Mutating a minibinder against the ATP synthase epsilon chain

The target is the ATP synthase epsilon chain from Aquificota.

Target sequence: MIRVEIVTPQGLSFSREVNSVNIPTVEGEIGVLQNHMYLMTLLKPGLVYFDGDEKKGMAVTYGVVDVTPEKVLILAEEAYEVGEIDVGKAKKEFEEAMRKLATAQTLEEIKEWERVKEKAQALVEVVERLR

Starting binder sequence: MIRELDVDNIDNITYDDLEEYVDEIIEAAEDEEDLEDLRYFKSKVREFAEAGLGKRELLLLVIIANRLLEEVKRR

Structure prediction before any mutation:
């Protein structure tokens, strides 16, 4: 089994031993089992799920994933159990990000609101994926 | 010896500072598996820096570097 920990700035942590974990990364979804070689990459907003069970996963936003042979550390800006996701709020955040992008004047503004947009879209998709 | 980078001081820490810190850990490491991991991690830090990533990612990388230092100290 492999230990999976999810940590956010608020100190929220998930800590459980599982047989496998699937993680959304910028390189695509990766599947990790015990004795995976060291891997460190960027977390992408999406679903983290365990033992092939997409229905009881954790939604994550941006961050970094740190994979060792015996432990997966997911450092995320935000993490939610799927049932905790307020899809109405996520849809509103998506719409706000779209409006802000329409008036953005700098690369930094565009980059920030695209981040918000991608995050919000991923949370909606996680909820809709499980319907 | 090697002091962890202070995450509360992240505004004054650069990607170059992190690479230097990792180099210090490499110089202290004796285990070949640790050295392989540290060199890989250093290459990822450079990759993030070249991609223009910011302080959000740098903070997370510092946290991981501190974990790697703890593993070196554990030997």
């Amino acid at each position: 089994m492999i230990r999976v920990e999810i940590v956010t700035p608020q100190g929220l942590s998930f800590s459980r031993e599982v047989n496998s974990v699937n993680i959304p990364t910028v390189e695509g979804e990766i599947g990790v089992l015990q004795n995976h070689m060291y891997l460190m990459t960027l977390l992408k907003p999406g679903l983290v799920y365990f033992d092939g069970d997409e229905k009881k996963g954790m939604a994550v936003t941006y961050g970094v994933v740190d994979v060792t042979p015996e432990k997966v550390l997911i450092l995320a800006e935000e993490a939610y159990e799927v049932g905790e996701i307020d899809v109405g709020k996520a849809k509103k955040e998506f719409e706000e990000a779209m409006r802000k992008l329409a008036t953005a004047q700098t690369l930094e503004e565009i980059k920030e609101w695209e981040r918000v947009k991608e995050k919000a879209q991923a949370l909606v998709e996680v909820v809709e994926r499980l319907r | 010896m090697i002091r962890e980078l202070d995450v509360d001081n992240i505004d004054n820490i650069t990607y170059d500072d992190l690479e230097e810190y990792v180099d210090e850990i490499i110089e202290a490491a004796e285990d070949e598996e640790d050295l392989e991991d540290l060199r890989y991690f250093k290459s990822k830090v450079r990759e993030f820096a070249e991609a223009g990533l910011g302080k959000r990612e740098l903070l997370l990388l510092v946290i991981i570097a501190n974990r790697l230092l703890e593993e070196v100290k554990r030997r």

Nothing here has been tested at the bench, and every structure and change in binding is a computed prediction.

1. L53F is predicted to bind far more loosely than the current lead, which at this point is the starting design. Binder L53 sits in a loop and rests against target L42. Phenylalanine is also hydrophobic, but its larger, rigid ring may not fit the same space. The mutant cannot be placed reliably on the target, so crowding is only an inference. Leucine stays.

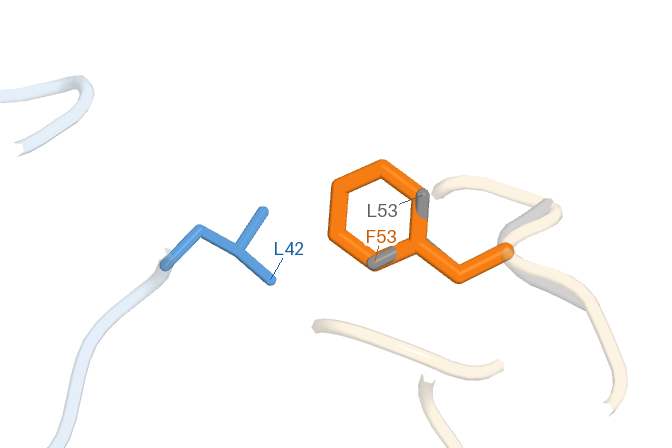
L53F is shown beside target L42, with the old side chain in gray, the new one in orange and the target in blue. Throughout, dashed lines are the polar contacts of just the one model drawn; a bond that most other predictions lack is treated as absent in the text.

2. With F41Y, the modelled complex seems much more loosely bound than with the current lead. F41, in binder helix 2, lies against target M40. The mutation adds only a hydroxyl group, yet no dependable binding arrangement emerges. Burying a polar group beside methionine without a hydrogen-bond partner could be costly. Phenylalanine is kept.

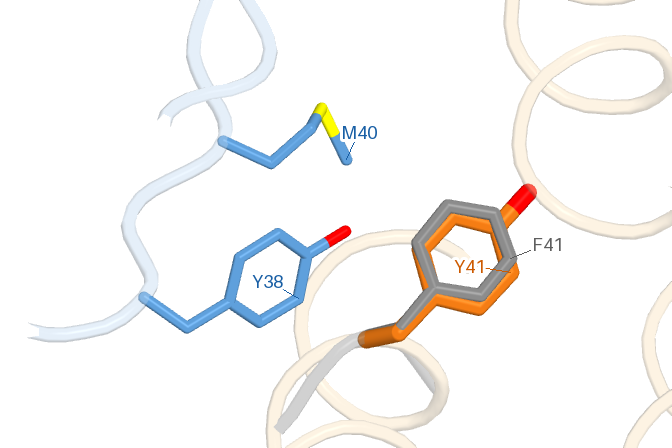
F41Y is shown with target Y38 and M40.

3. With L68I in place, the binder is predicted to fall far short of the current lead. L68, in binder helix 3, only grazes target Y38, and the mutant's position on the target is uncertain. So slight a contact does not explain so large a loss, although a beta-branched residue such as isoleucine generally suits a helix less well than leucine. The mutation is dropped.

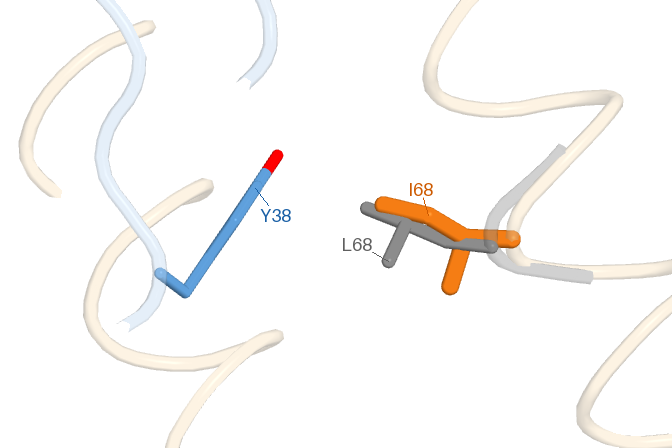
L68I is shown near target Y38.

4. The computed outcome for I64M, relative to the current lead, is a loss. I64, in binder helix 3, contacts target V64, D66 and L75. Methionine keeps the last two, leaves target V64 and reaches target M40 and L73. Hydrogen bonds appear elsewhere, but binder I63 separates from target L75, and binder R67 loses its salt bridge to target D66. The longer side chain may shift how the helix sits, and isoleucine is retained.

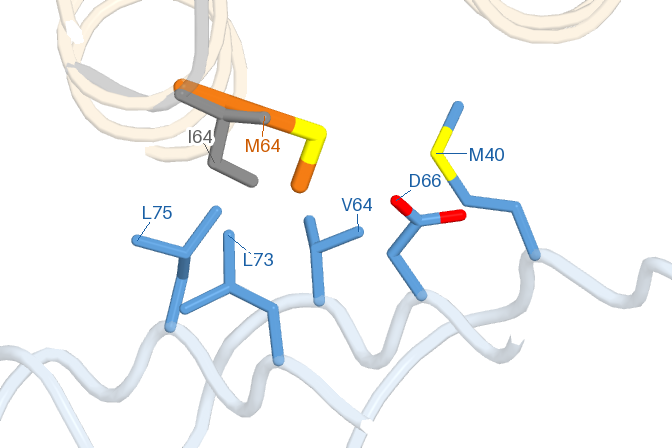
I64M is shown among target M40, V64, D66, L73 and L75.

5. R56L is predicted to be strongly affinity-lowering compared with the current lead. R56, in binder helix 3, forms salt bridges with target E77 and E112 while lying against the like-charged target R115. Leucine merely touches target E77, and packing by binder I63 and I64 also diminishes. A new salt bridge from binder E57 to target R115 apparently cannot replace the lost charge pairs, so arginine stays.

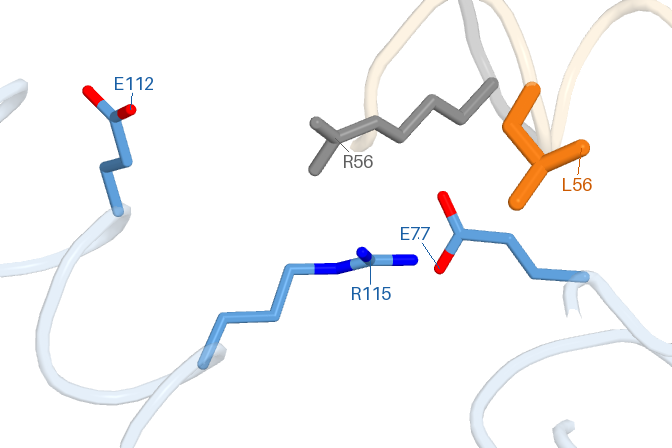
R56L is shown with target E77, E112 and R115.

6. Against the target, the Y40H mutant is expected to perform far worse than the current lead. Y40, in binder helix 2, lies across target Y38, L39 and M40 and hydrogen-bonds to the backbone of that methionine. Histidine is shorter and more polar, and probably cannot supply both the packing and the bond. The mutant yields no trustworthy complex and is set aside.

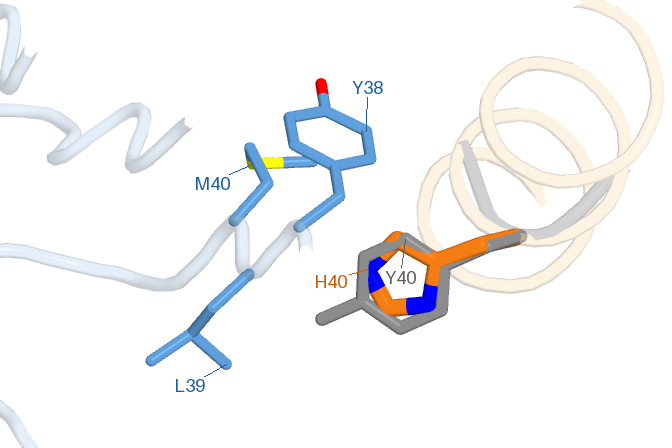
Y40H is shown with target Y38, L39 and M40.

7. I64T is predicted to be a much looser binder than the current lead. Threonine preserves the branching of isoleucine, but brings less hydrocarbon and a hydroxyl group to the patch formed by target V64, D66 and L75. Its polarity may suit that partly hydrophobic surface poorly, though the mutant's placement is too uncertain to confirm this. Binder I64 remains.

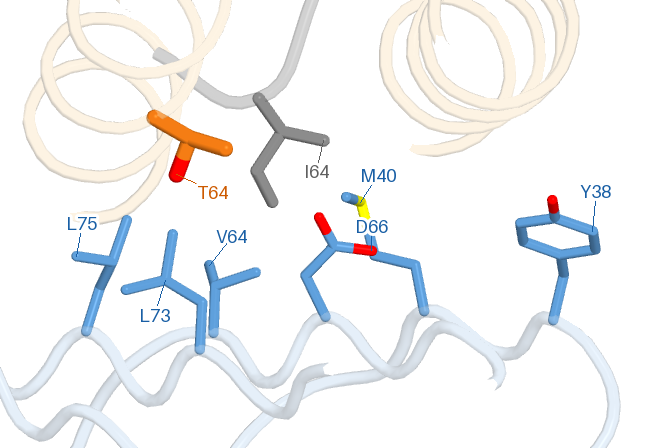
I64T is shown with target residues including V64, D66 and L75.

8. With F48L, the computed complex seems far less tightly bound than that of the current lead. The ring of F48, in binder helix 2, spans target M40 and L42. Leucine may be too small to cover the same surface, which would mean that hydrophobicity alone is insufficient here. No convincing bound structure results, and phenylalanine is retained.

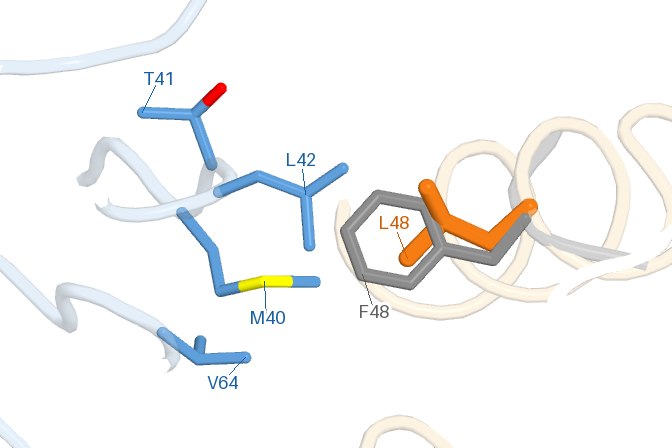
F48L is shown with target M40, T41, L42 and V64.

9. With R67K in place, the binder is expected to underperform the current lead by a wide margin. R67, in binder helix 3, hydrogen-bonds to target Y38 and forms a salt bridge with target D66. Lysine conserves the charge, yet the mutant has no well-defined place on the target. The reach and multiple hydrogen-bond donors of arginine probably matter, and it is kept.

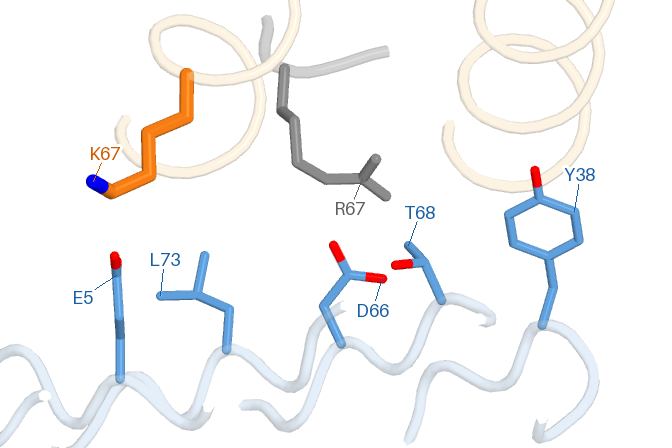
R67K is shown with target E5, Y38, D66, T68 and L73.

10. The predicted result for L61A, set against the current lead, is a large loss. L61, in binder helix 3, joins the aromatic residues of helix 2 around target M40. Trimming it to a methyl group could leave a cavity in this cluster, although the mutant's contacts cannot be assigned with confidence. The mutation is discarded.

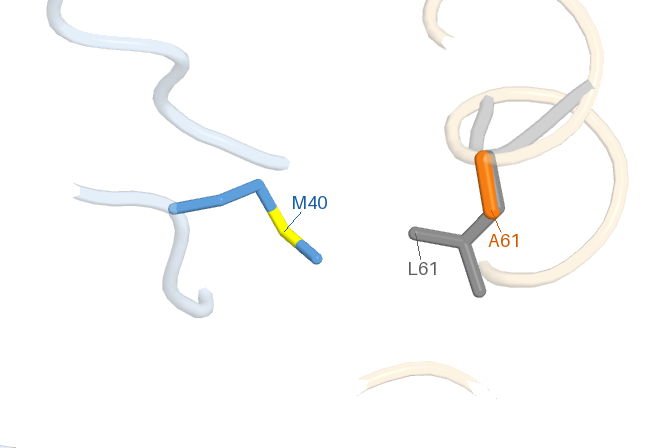
L61A is shown beside target M40.

11. D37E is computed to be affinity-lowering relative to the current lead. D37, in binder helix 2, leans on target Y38. Glutamate keeps this contact but brings its negative charge near target D66. Elsewhere, binder F48 and L61 leave target M40, and binder I64 leaves target V64. The lost packing, perhaps with some repulsion, seems to outweigh additions such as a salt bridge from binder R67 to target E5. Aspartate stays.

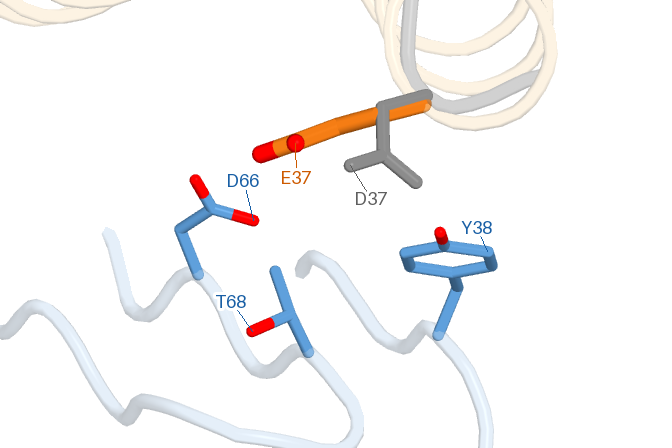
D37E is shown with target Y38, D66 and T68.

12. Against the target, the L60Y mutant is predicted to perform better than the current lead. L60, in binder helix 3, covers target G63, V64 and L75. Tyrosine keeps the first two, trades target L75 for L42 and hydrogen-bonds to target E77. A ring with a polar tip plausibly suits this boundary between hydrophobic strands and an acidic loop residue. Some packing is lost elsewhere, but binder D37 and K44 gain hydrogen bonds to target Y38 and the target M40 backbone, respectively. This mutant becomes the current lead.

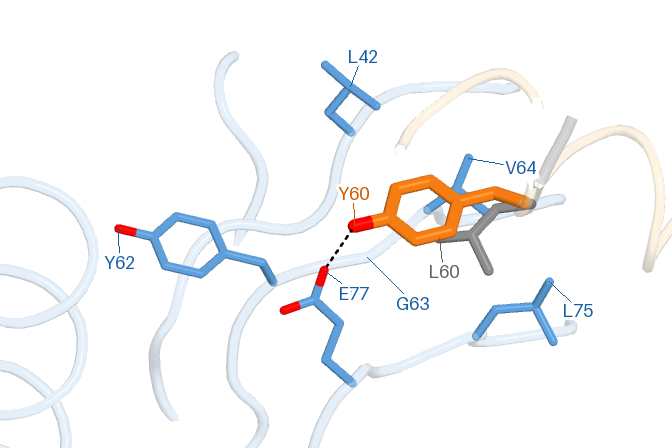
L60Y is shown with target L42, Y62, G63, V64, L75 and E77.

13. Y60E is expected to bind far more loosely than the current lead. The mutation removes the ring that covers target L42, G63 and V64, and substitutes a negative charge for the hydroxyl that bonds to target E77. Lost packing and repulsion are both plausible causes, but there is no reliable complex to inspect. Tyrosine is kept.

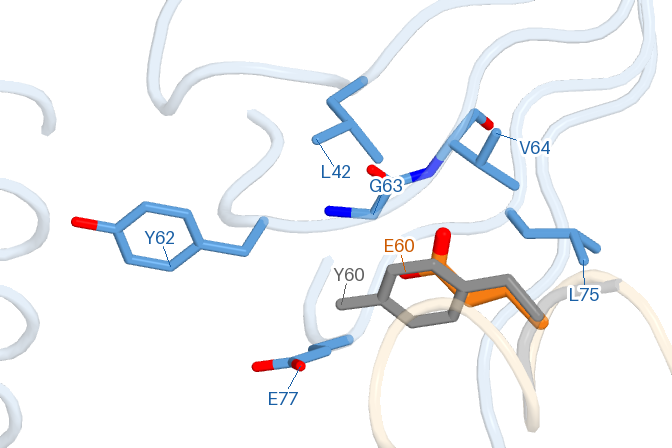
Y60E is shown with target residues including L42, G63, V64 and E77.

14. With L61Y, the modelled complex seems much more weakly held than that of the current lead. Tyrosine touches target M40, as leucine does, and also reaches target V64. However, binder K44 loses its hydrogen bond to the target M40 backbone, and binder F48 parts from target L42. Together with L61A, this suggests a space best filled by a medium-sized hydrophobic residue. Leucine remains.

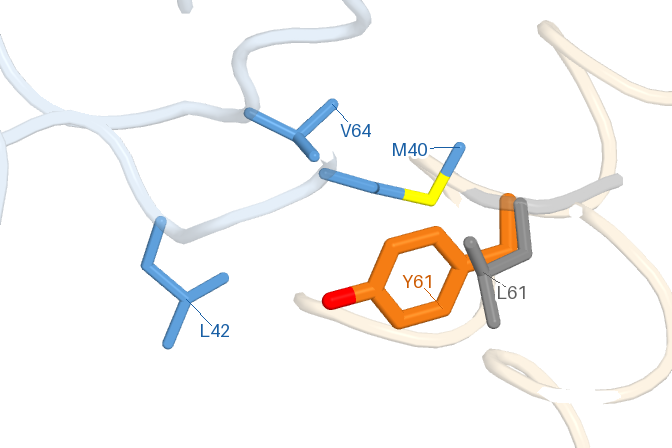
L61Y is shown with target M40, L42 and V64.

15. With I64A in place, the binder is predicted to underperform the current lead. In that lead, binder I64 rests on target L75, whereas alanine scarcely reaches target L73 and L75. Binder Y60 also loses contact with target L42, and binder E71 approaches the like-charged target E5. Since methionine and threonine also fare worse, both the shape and the nonpolar character of isoleucine seem to count, and it stays.

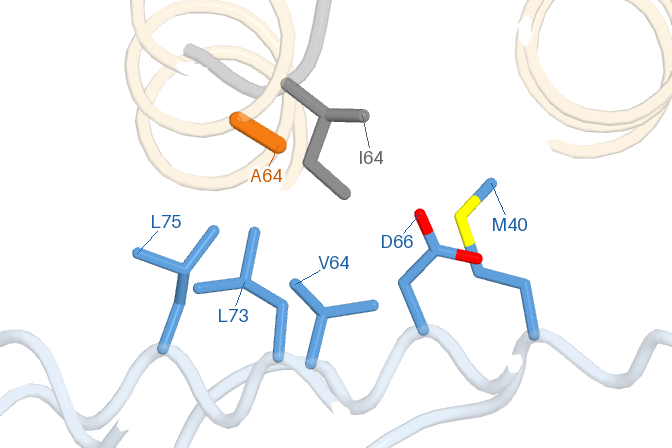
I64A is shown among target M40, V64, D66, L73 and L75.

16. The computed outcome for L68K, compared with the current lead, is a gain. Binder L68 has no consistent target contact in that lead, while lysine forms a salt bridge with target D66. Binder E36 gains packing against target Y38, as does binder Y40 against target M40. Binder D37 loses its hydrogen bond to target Y38 and nears target D66, apparently a tolerable cost. Unlike isoleucine, lysine offers a charge complementary to this surface, which may explain their opposite outcomes. The mutation is carried forward.

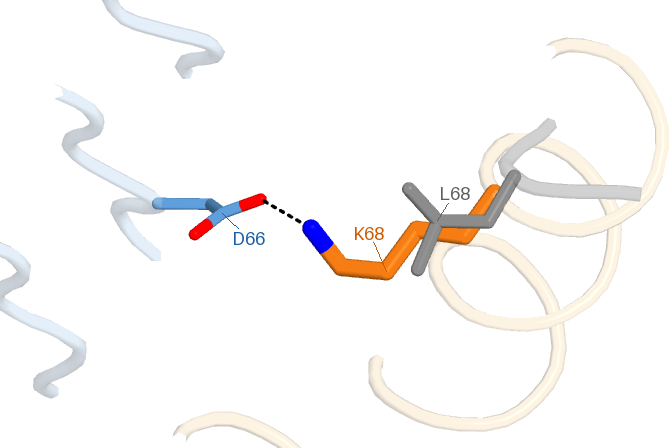
L68K is shown beside target D66.

The best design overall carries L60Y and L68K. It is predicted to bind far better than the starting design, and its interface is modelled with confidence.

Final binder sequence: MIRELDVDNIDNITYDDLEEYVDEIIEAAEDEEDLEDLRYFKSKVREFAEAGLGKRELLYLVIIANRKLEEVKRR

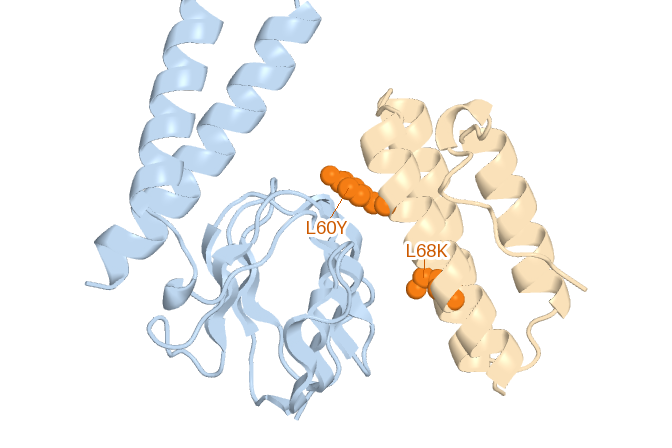
The final complex is shown with the target in pale blue, the binder in pale orange, and the L60Y and L68K side chains as orange spheres.

For this target, the predictions favor a binder that covers the hydrophobic surface around target M40, L42, V64 and L75 with closely fitted side chains. Binder helix 2 supplies the aromatic Y40, F41 and F48, while its Y40 and K44 hydrogen-bond to the target M40 backbone. Binder helix 3 does best with the medium-sized L61 and I64, and with Y60, which combines packing with a hydrogen bond to target E77.

Around this core, the predictions favor long, positive side chains facing acidic residues. In the final model, binder R56 pairs with target E112, binder R67 with target E5, and binder K68 with target D66. The predictions argue against removing the charge at binder position 56, placing an acid at 60 or lengthening the one at 37. They also disfavor resizing the hydrophobic residues at binder positions 48, 53, 61 and 64 in the ways tried. Even conservative mutations such as F41Y and R67K carry large predicted losses, whereas both predicted gains give the binder a new polar partner for an acidic target residue beside the core.